The target is a BSD domain-containing protein from Candidatus Campbellbacteria.

Target sequence: MKKQMTEIKIKNFLDDIKISHDAKDFWTRIAGKLSPEEIEAFIILKKENPQDLVRAIEILMRREKALLGKDTKTLKEIFEEEKNMFKDLI

Starting nanobody (VHH), numbered sequentially along the chain: EVQLVESGGGLVQAGGSLGLSCSASGLTISFNIMGWYRQAPGKQREFVARIDNGGITDYADTVKGRFTISRDNAKNTVYLQMNSLKPEDTAVYYCSSVAATGRAYWGQGTLVTVSS

Predicted starting complex, target first:
């Protein structure tokens, strides 16, 4: 797969999704750090449940902000949210 | 292809210590909740420990104070240090990874046997 075509698909990935500008900017910053398998998982999630895609991206963004601010209380809250979302898996 | 590969299992005497590691390929653990589960013969798989990408940890009551989960994102590896081992800790230990998408991945397991 050509690198240029992959980068264009990643940049436009959220163009048809109702999501905040901050989340779109966040996606642009992190998408290049994802493996092909991780990108595929986001692609599948977008097809199957766009609302879950929005939640997944927003969780990652909230965690980044909490990490940068050393906000341990918020990190624990996010962890509990993820446990509730994935109760059969974690 | 995503792979989680556990290593470090073996035979150890009760009261001893053992360190497990789990190397990931095909995914970047830095975004994921990593965990350890175990399954003794004839029993259900049970939670042991988990660590999120921010370093927040959680442990089963049966292992608190004895086991420590840690991660090294640069090496794409998660660890389980097991101290003060008991015969009831005997099990196959599985590494897990759960992405923000909800996608879960499992390793094939490594056997830990604790003898009296």
């Amino acid at each position: 797969m050509k690198k240029q075509m992959t980068e264009i698909k990643i940049k436009n990935f959220l163009d048809d999704i109702k999501i905040s500008h901050d989340a779109k900017d966040f996606w642009t910053r992190i998408a290049g750090k994802l493996s092909p398998e991780e990108i595929e998982a986001f692609i599948i999630l977008k097809k199957e449940n766009p609302q879950d895609l929005v939640r997944a991206i927003e969780i990652l963004m909230r965690r980044e902000k909490a990490l940068l601010g050393k906000d341990t209380k918020t990190l624990k809250e996010i962890f509990e949210e993820e446990k509730n979302m994935f109760k059969d898996l974690i | 292809e995503v792979q989680l590969v556990e290593s470090g299992g073996g035979l150890v005497q009760a009261g001893g210590s053992l360190g497990l590691s789990c190397s990931a390929s095909g995914l970047t653990i830095s975004f994921n909740i990593m965990g350890w589960y175990r399954q003794a013969p004839g029993k259900q798989r049970e939670f042991v420990a988990r660590i999120d990408n921010g370093g927040i940890t959680d442990y089963a009551d049966t292992v608190k104070g004895r086991f420590t989960i840690s991660r090294d994102n640069a090496k794409n590896t998660v660890y389980l240090q097991m101290n003060s081992l008991k015969p009831e800790d005997t099990a196959v230990y599985y590494c897990s990874s759960v992405a923000a998408t909800g996608r879960a991945y499992w390793g094939q397991g490594t056997l830990v046997t604790v003898s009296s």

All structures and binding outcomes here are computer predictions, not measurements.

## Round 1: R103V

The first mutation, R103V, replaces a CDR3 arginine that has no steady contact with the target. The modelled interface improves, and this design becomes the running best. The new valine only grazes the target's A41, which explains little. Perhaps a compact, uncharged side chain is easier to accommodate beside this nonpolar spot than a long, charged one.

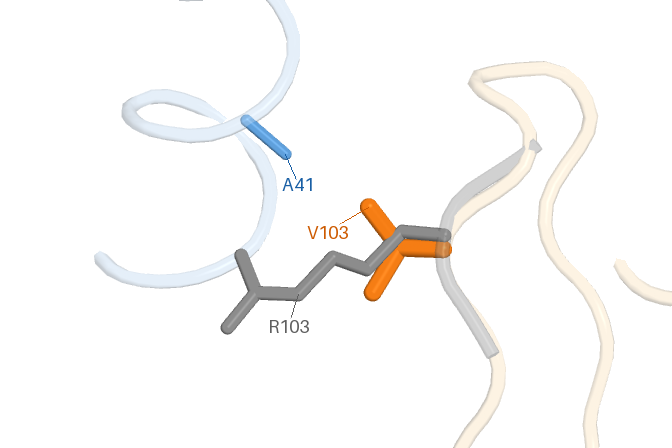
R103V near target A41, with the old side chain in gray, the new one in orange and target residues in blue. Only one of the repeated predictions is pictured each time, with dashes for its possible hydrogen bonds; some don't hold up in repeat predictions, and the text doesn't count them.

## Round 2: G102S

G102S adds a small polar side chain next door in CDR3, where glycine lightly touches the target's F86 and L89. The modelled interface deteriorates, so glycine stays. The variant has no reliable pose to inspect. Serine may crowd its hydroxyl against these hydrophobic residues, or the loop may need a backbone shape that glycine adopts more easily.

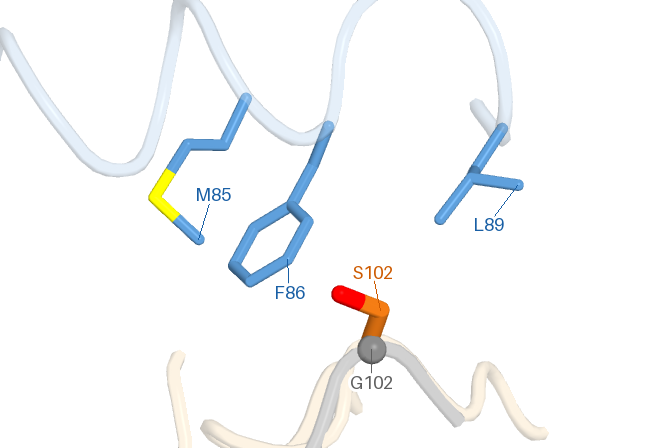
G102S with target M85, F86 and L89.

## Round 3: R50H

In CDR2, R50 lies against the target's F79 and K83, close to the lysine's like charge. With R50H, the modelled interface deteriorates, and the mutation is dropped. No dependable binding arrangement emerges. Arginine's reach and packing are plausibly worth more than any repulsion that the shorter, mostly neutral histidine would relieve.

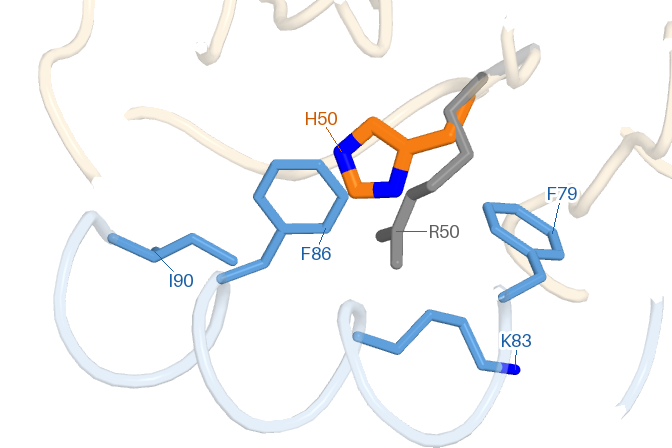
R50H with target F79, K83, F86 and I90.

## Round 4: S30E

S30E puts a negative charge on CDR1, at a serine with no lasting target contact. Here the modelled interface improves, and E30 joins V103 in the running best. The glutamate forms a salt bridge with the target's K33, a likely source of the gain. Elsewhere, the binder's D52 picks up a salt bridge with target R63 while approaching the like-charged target E82, so the effect may not be purely local.

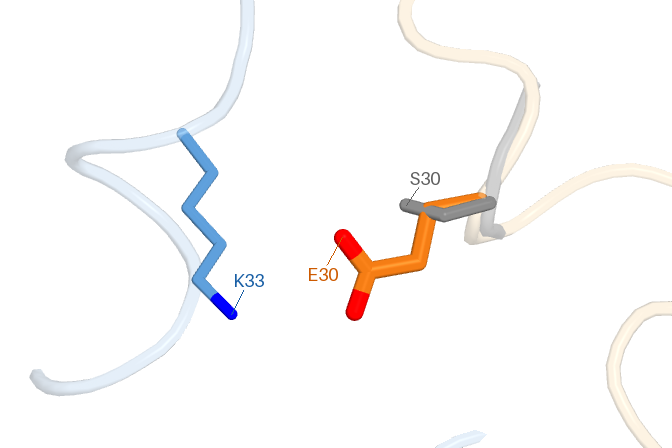
S30E beside target K33.

## Round 5: T101V

T101 in CDR3 nestles against the target's A41, F42 and L45. T101V keeps nearly the same shape but trades the hydroxyl for a methyl group. The modelled interface deteriorates sharply, and threonine is retained. The variant cannot be placed with confidence, and the hydrophobic surroundings do not explain the loss. The hydroxyl may help hold the loop in shape, though that is conjecture.

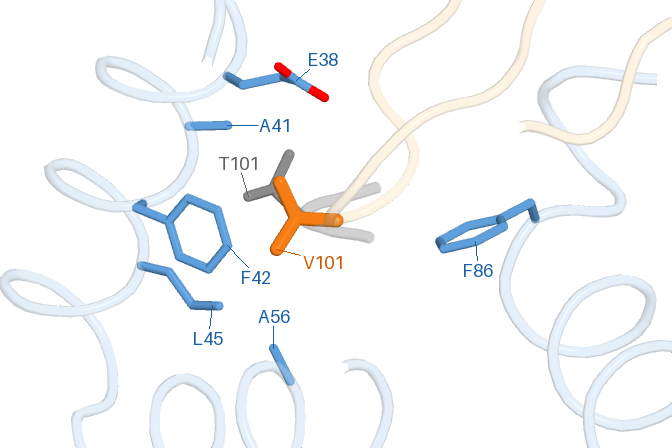
T101V among target E38, A41, F42, L45, A56 and F86.

## Round 6: L27P

L27P introduces proline into CDR1, where leucine rests on the target's E38. A large deterioration of the modelled interface follows, leaving the running best as it is. No trustworthy pose is found. Proline restricts the backbone and lacks an amide hydrogen, so it could distort a stretch in which the binder's G26 and T28 both make backbone hydrogen bonds to the target.

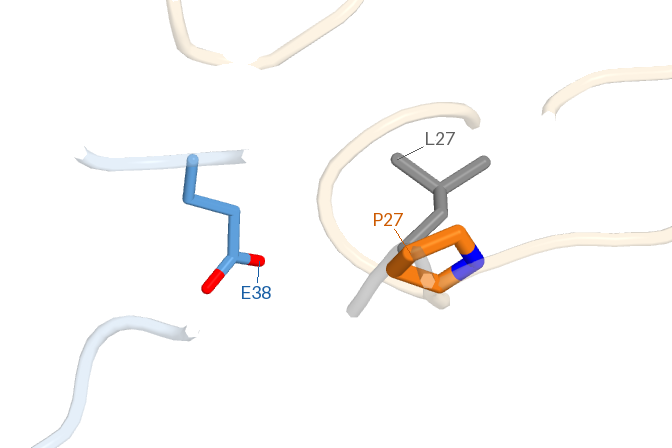
L27P beside target E38.

## Round 7: N53G

The binder's N53, in CDR2, hydrogen-bonds to the target's R63 and packs against it. N53G removes that side chain altogether. The modelled interface improves greatly, and the running best now carries V103, E30 and G53.

Glycine only brushes target R63 and L67, and a hydrogen bond from binder T28 to the backbone of target K33 disappears. Contacts alone therefore do not account for the gain. Glycine probably relieves crowding or backbone strain in the turn, a reminder that a hydrogen-bonding residue can cost more than it contributes.

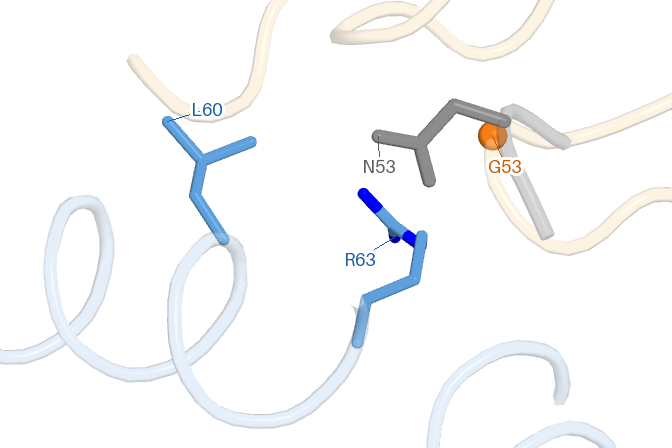
N53G with target L60 and R63.

## Round 8: I56V

I56V trims a methyl group's worth of bulk from a CDR2 residue that sits on the target's L75, K76 and F79. The modelled interface is essentially unchanged, and the running best keeps isoleucine. Valine reaches the same residues, suggesting that either branched hydrophobic side chain can cover this patch.

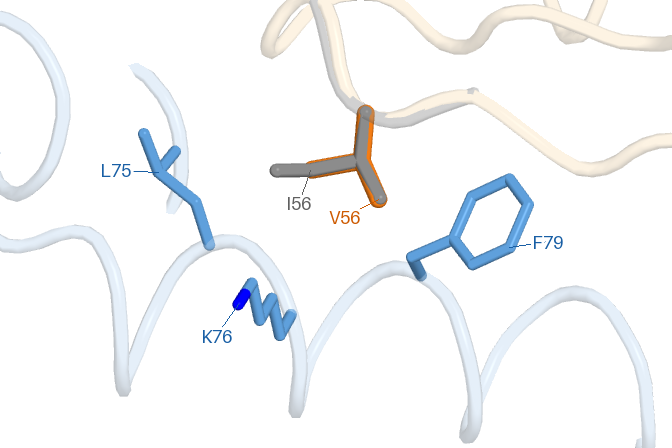
I56V against target L75, K76 and F79.

## Round 9: T101H

T101H places a larger, polar ring at the CDR3 position that meets the target's A41, F42 and L45. The modelled interface deteriorates, so the mutation is set aside. Histidine keeps A41 and F42 but loses L45, while the binder's A104 gains packing on target L89, as if the loop had shifted. Since valine also fares badly, the site seems to favor threonine's particular combination of small size and a hydroxyl.

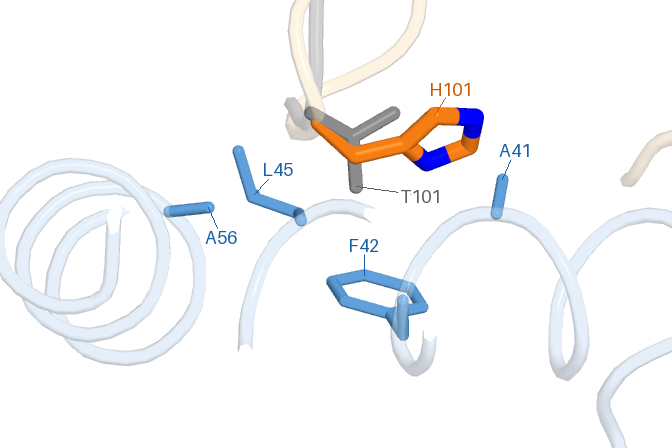
T101H with target A41, F42, L45 and A56.

## Round 10: T28S

In CDR1, T28 hydrogen-bonds to the target's E38 through both backbone and side chain. T28S leaves the modelled interface about where it was and is not carried forward. Serine keeps only the backbone bond, which suggests that the side-chain bond and threonine's methyl group add little.

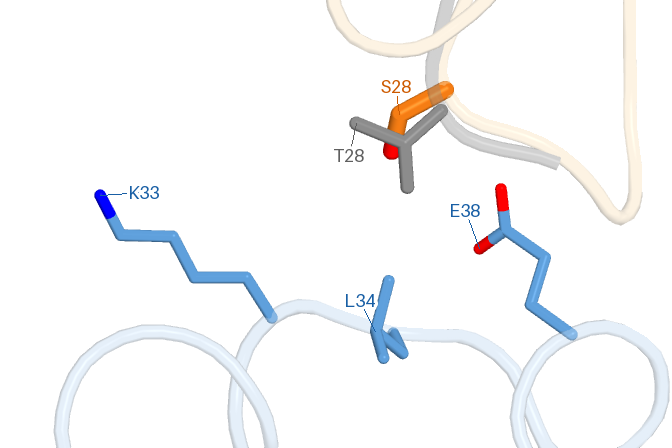
T28S with target K33, L34 and E38.

## Round 11: F31L

F31L swaps an aromatic ring for a smaller aliphatic group in CDR1, where phenylalanine contacts the target's I30, L34 and L60. The modelled interface holds steady, and F31 remains. Leucine retains only the packing on L60. Hydrophobic contact there may be sufficient, with the ring's wider reach being optional.

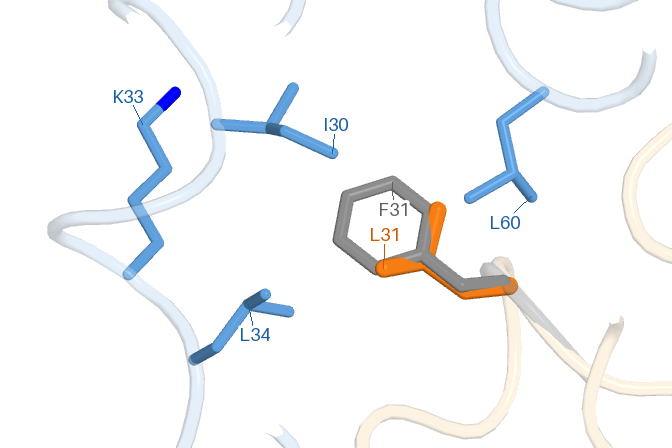
F31L with target I30, K33, L34 and L60.

## Round 12: G53L

G53L puts a bulky hydrophobic side chain on the CDR2 glycine that skims the target's R63 and L67. This time the modelled interface deteriorates markedly, and glycine is kept. Leucine packs against R63, but the binder's F31 loses its contact with target L60. Both asparagine and leucine engage R63 and both do much worse than glycine, so a side chain here likely obstructs the fit of the surrounding loops.

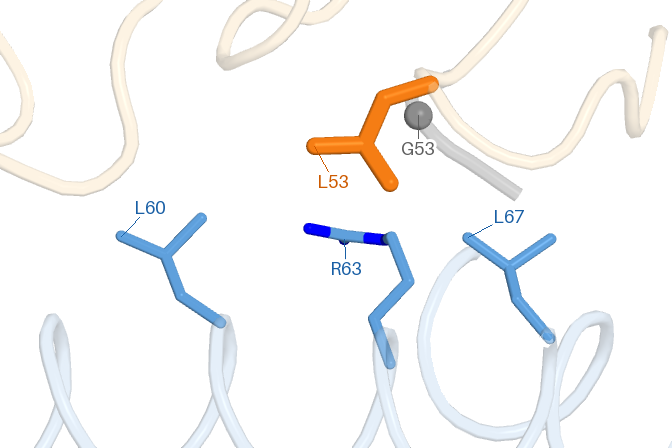
G53L with target L60, R63 and L67.

## Round 13: G26P

G26 in CDR1 makes a backbone hydrogen bond to the target's S35, and G26P stiffens that backbone. The modelled interface shows no real change, so the running best stands. Proline preserves the bond and adds packing on target S35 and E37. Binder T28 also regains its bond to the backbone of target K33, and binder R50 reaches target I90. These extra contacts bring no net benefit, but proline evidently fits better here than at position 27.

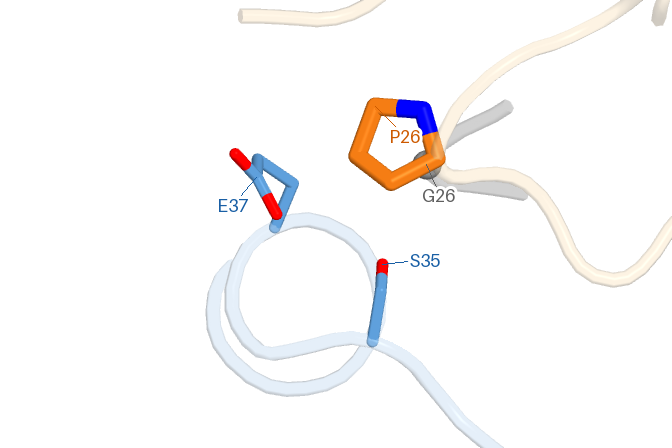
G26P beside target S35 and E37.

## Round 14: T57S

T57S removes a methyl group from a CDR2 residue in only glancing contact with the target's F79. The modelled interface neither improves nor deteriorates appreciably, and threonine stays. Serine touches F79 just as lightly, and the bond from binder T28 to the backbone of target K33 appears again. The methyl group is probably too peripheral to matter.

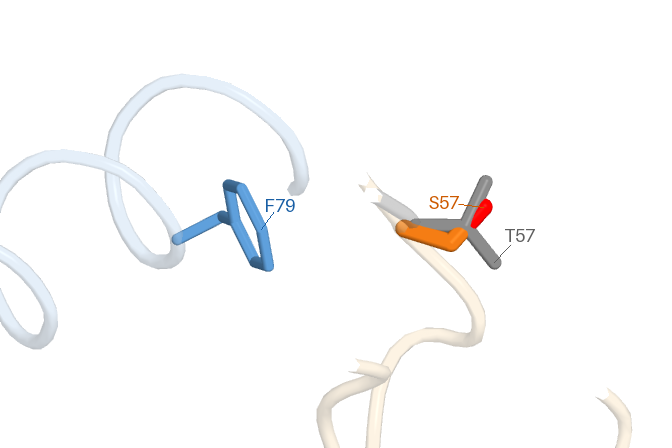
T57S near target F79.

## Round 15: G54Q

G54Q adds a long polar side chain to the CDR2 turn, where glycine makes faint contact with the target's R63, L67 and L75. The modelled interface deteriorates severely, and the mutation is discarded. With no credible pose, the cause is uncertain. As at position 53, the turn may need glycine's flexibility or lack room for a side chain.

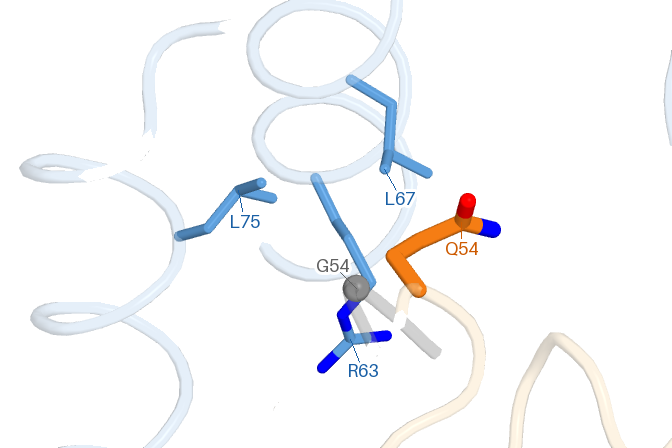
G54Q laid onto the earlier design's pose, with target R63, L67 and L75.

## Round 16: A99Y

In CDR3, A99 makes slight contact with the target's F86, and A99Y replaces its methyl with a large aromatic group. The result is a steep deterioration of the modelled interface, so alanine remains. Tyrosine lies against target E38 instead of F86. The ring is probably too large for the space and disturbs how CDR3 sits.

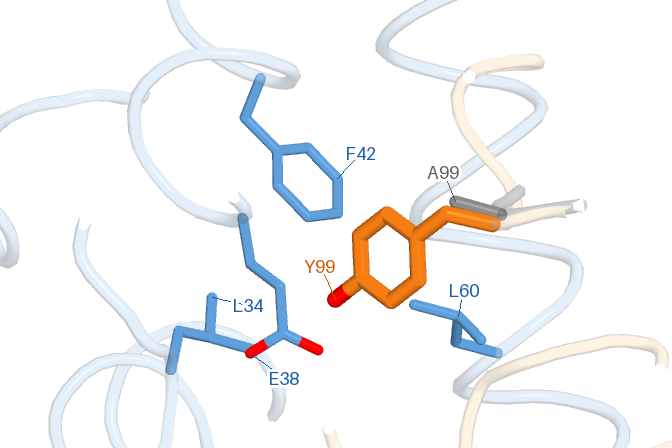
A99Y with target L34, E38, F42 and L60.

## What the target wants from a binder

The best design overall comes from round 7 and combines R103V, S30E and N53G. Its modelled interface is confidently placed and greatly improved over the start.

Final sequence: EVQLVESGGGLVQAGGSLGLSCSASGLTIEFNIMGWYRQAPGKQREFVARIDGGGITDYADTVKGRFTISRDNAKNTVYLQMNSLKPEDTAVYYCSSVAATGVAYWGQGTLVTVSS

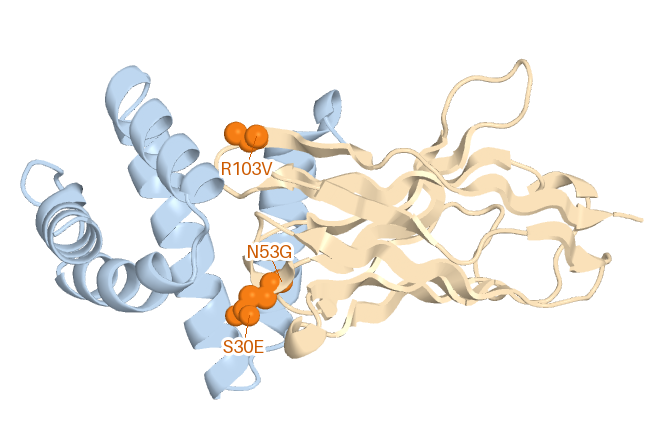
The final complex, with the target in pale blue, the binder in pale orange and side chains that differ from the start as orange spheres.

The predictions favor a CDR3 of compact side chains against the target's hydrophobic helical surface. Binder V98 covers target F86, L89 and I90, A100 meets A56 and L60, and T101 fits against A41, F42 and L45. Threonine is preferred at 101, alanine at 99 and glycine at 102, while valine beats arginine at 103.

In CDR2, the predictions favor glycine at 53 and 54, next to target R63 and L67. Binder R50, D52, I56 and D58 gather around target F79, with D58 forming a salt bridge to target K83. Position 50 prefers arginine to histidine despite that nearby lysine, and 56 accepts isoleucine or valine.

CDR1 contributes backbone hydrogen bonds from G26 and T28 to target S35 and E38, packing from L27, and a hydrophobic side chain at 31 against target L60. Glutamate is favored at 30, although its salt bridge to target K33 is not a steady feature of the final model. Untested contacts also come from binder E1 and V2 on target E37, and from binder I33 and Y37 on target I90.

The changes to avoid, by these predictions, are proline at 27, added bulk at 53, 54, 99 or 102, and valine or histidine at 101. Room for the loops to settle appears to matter more than extra contacts.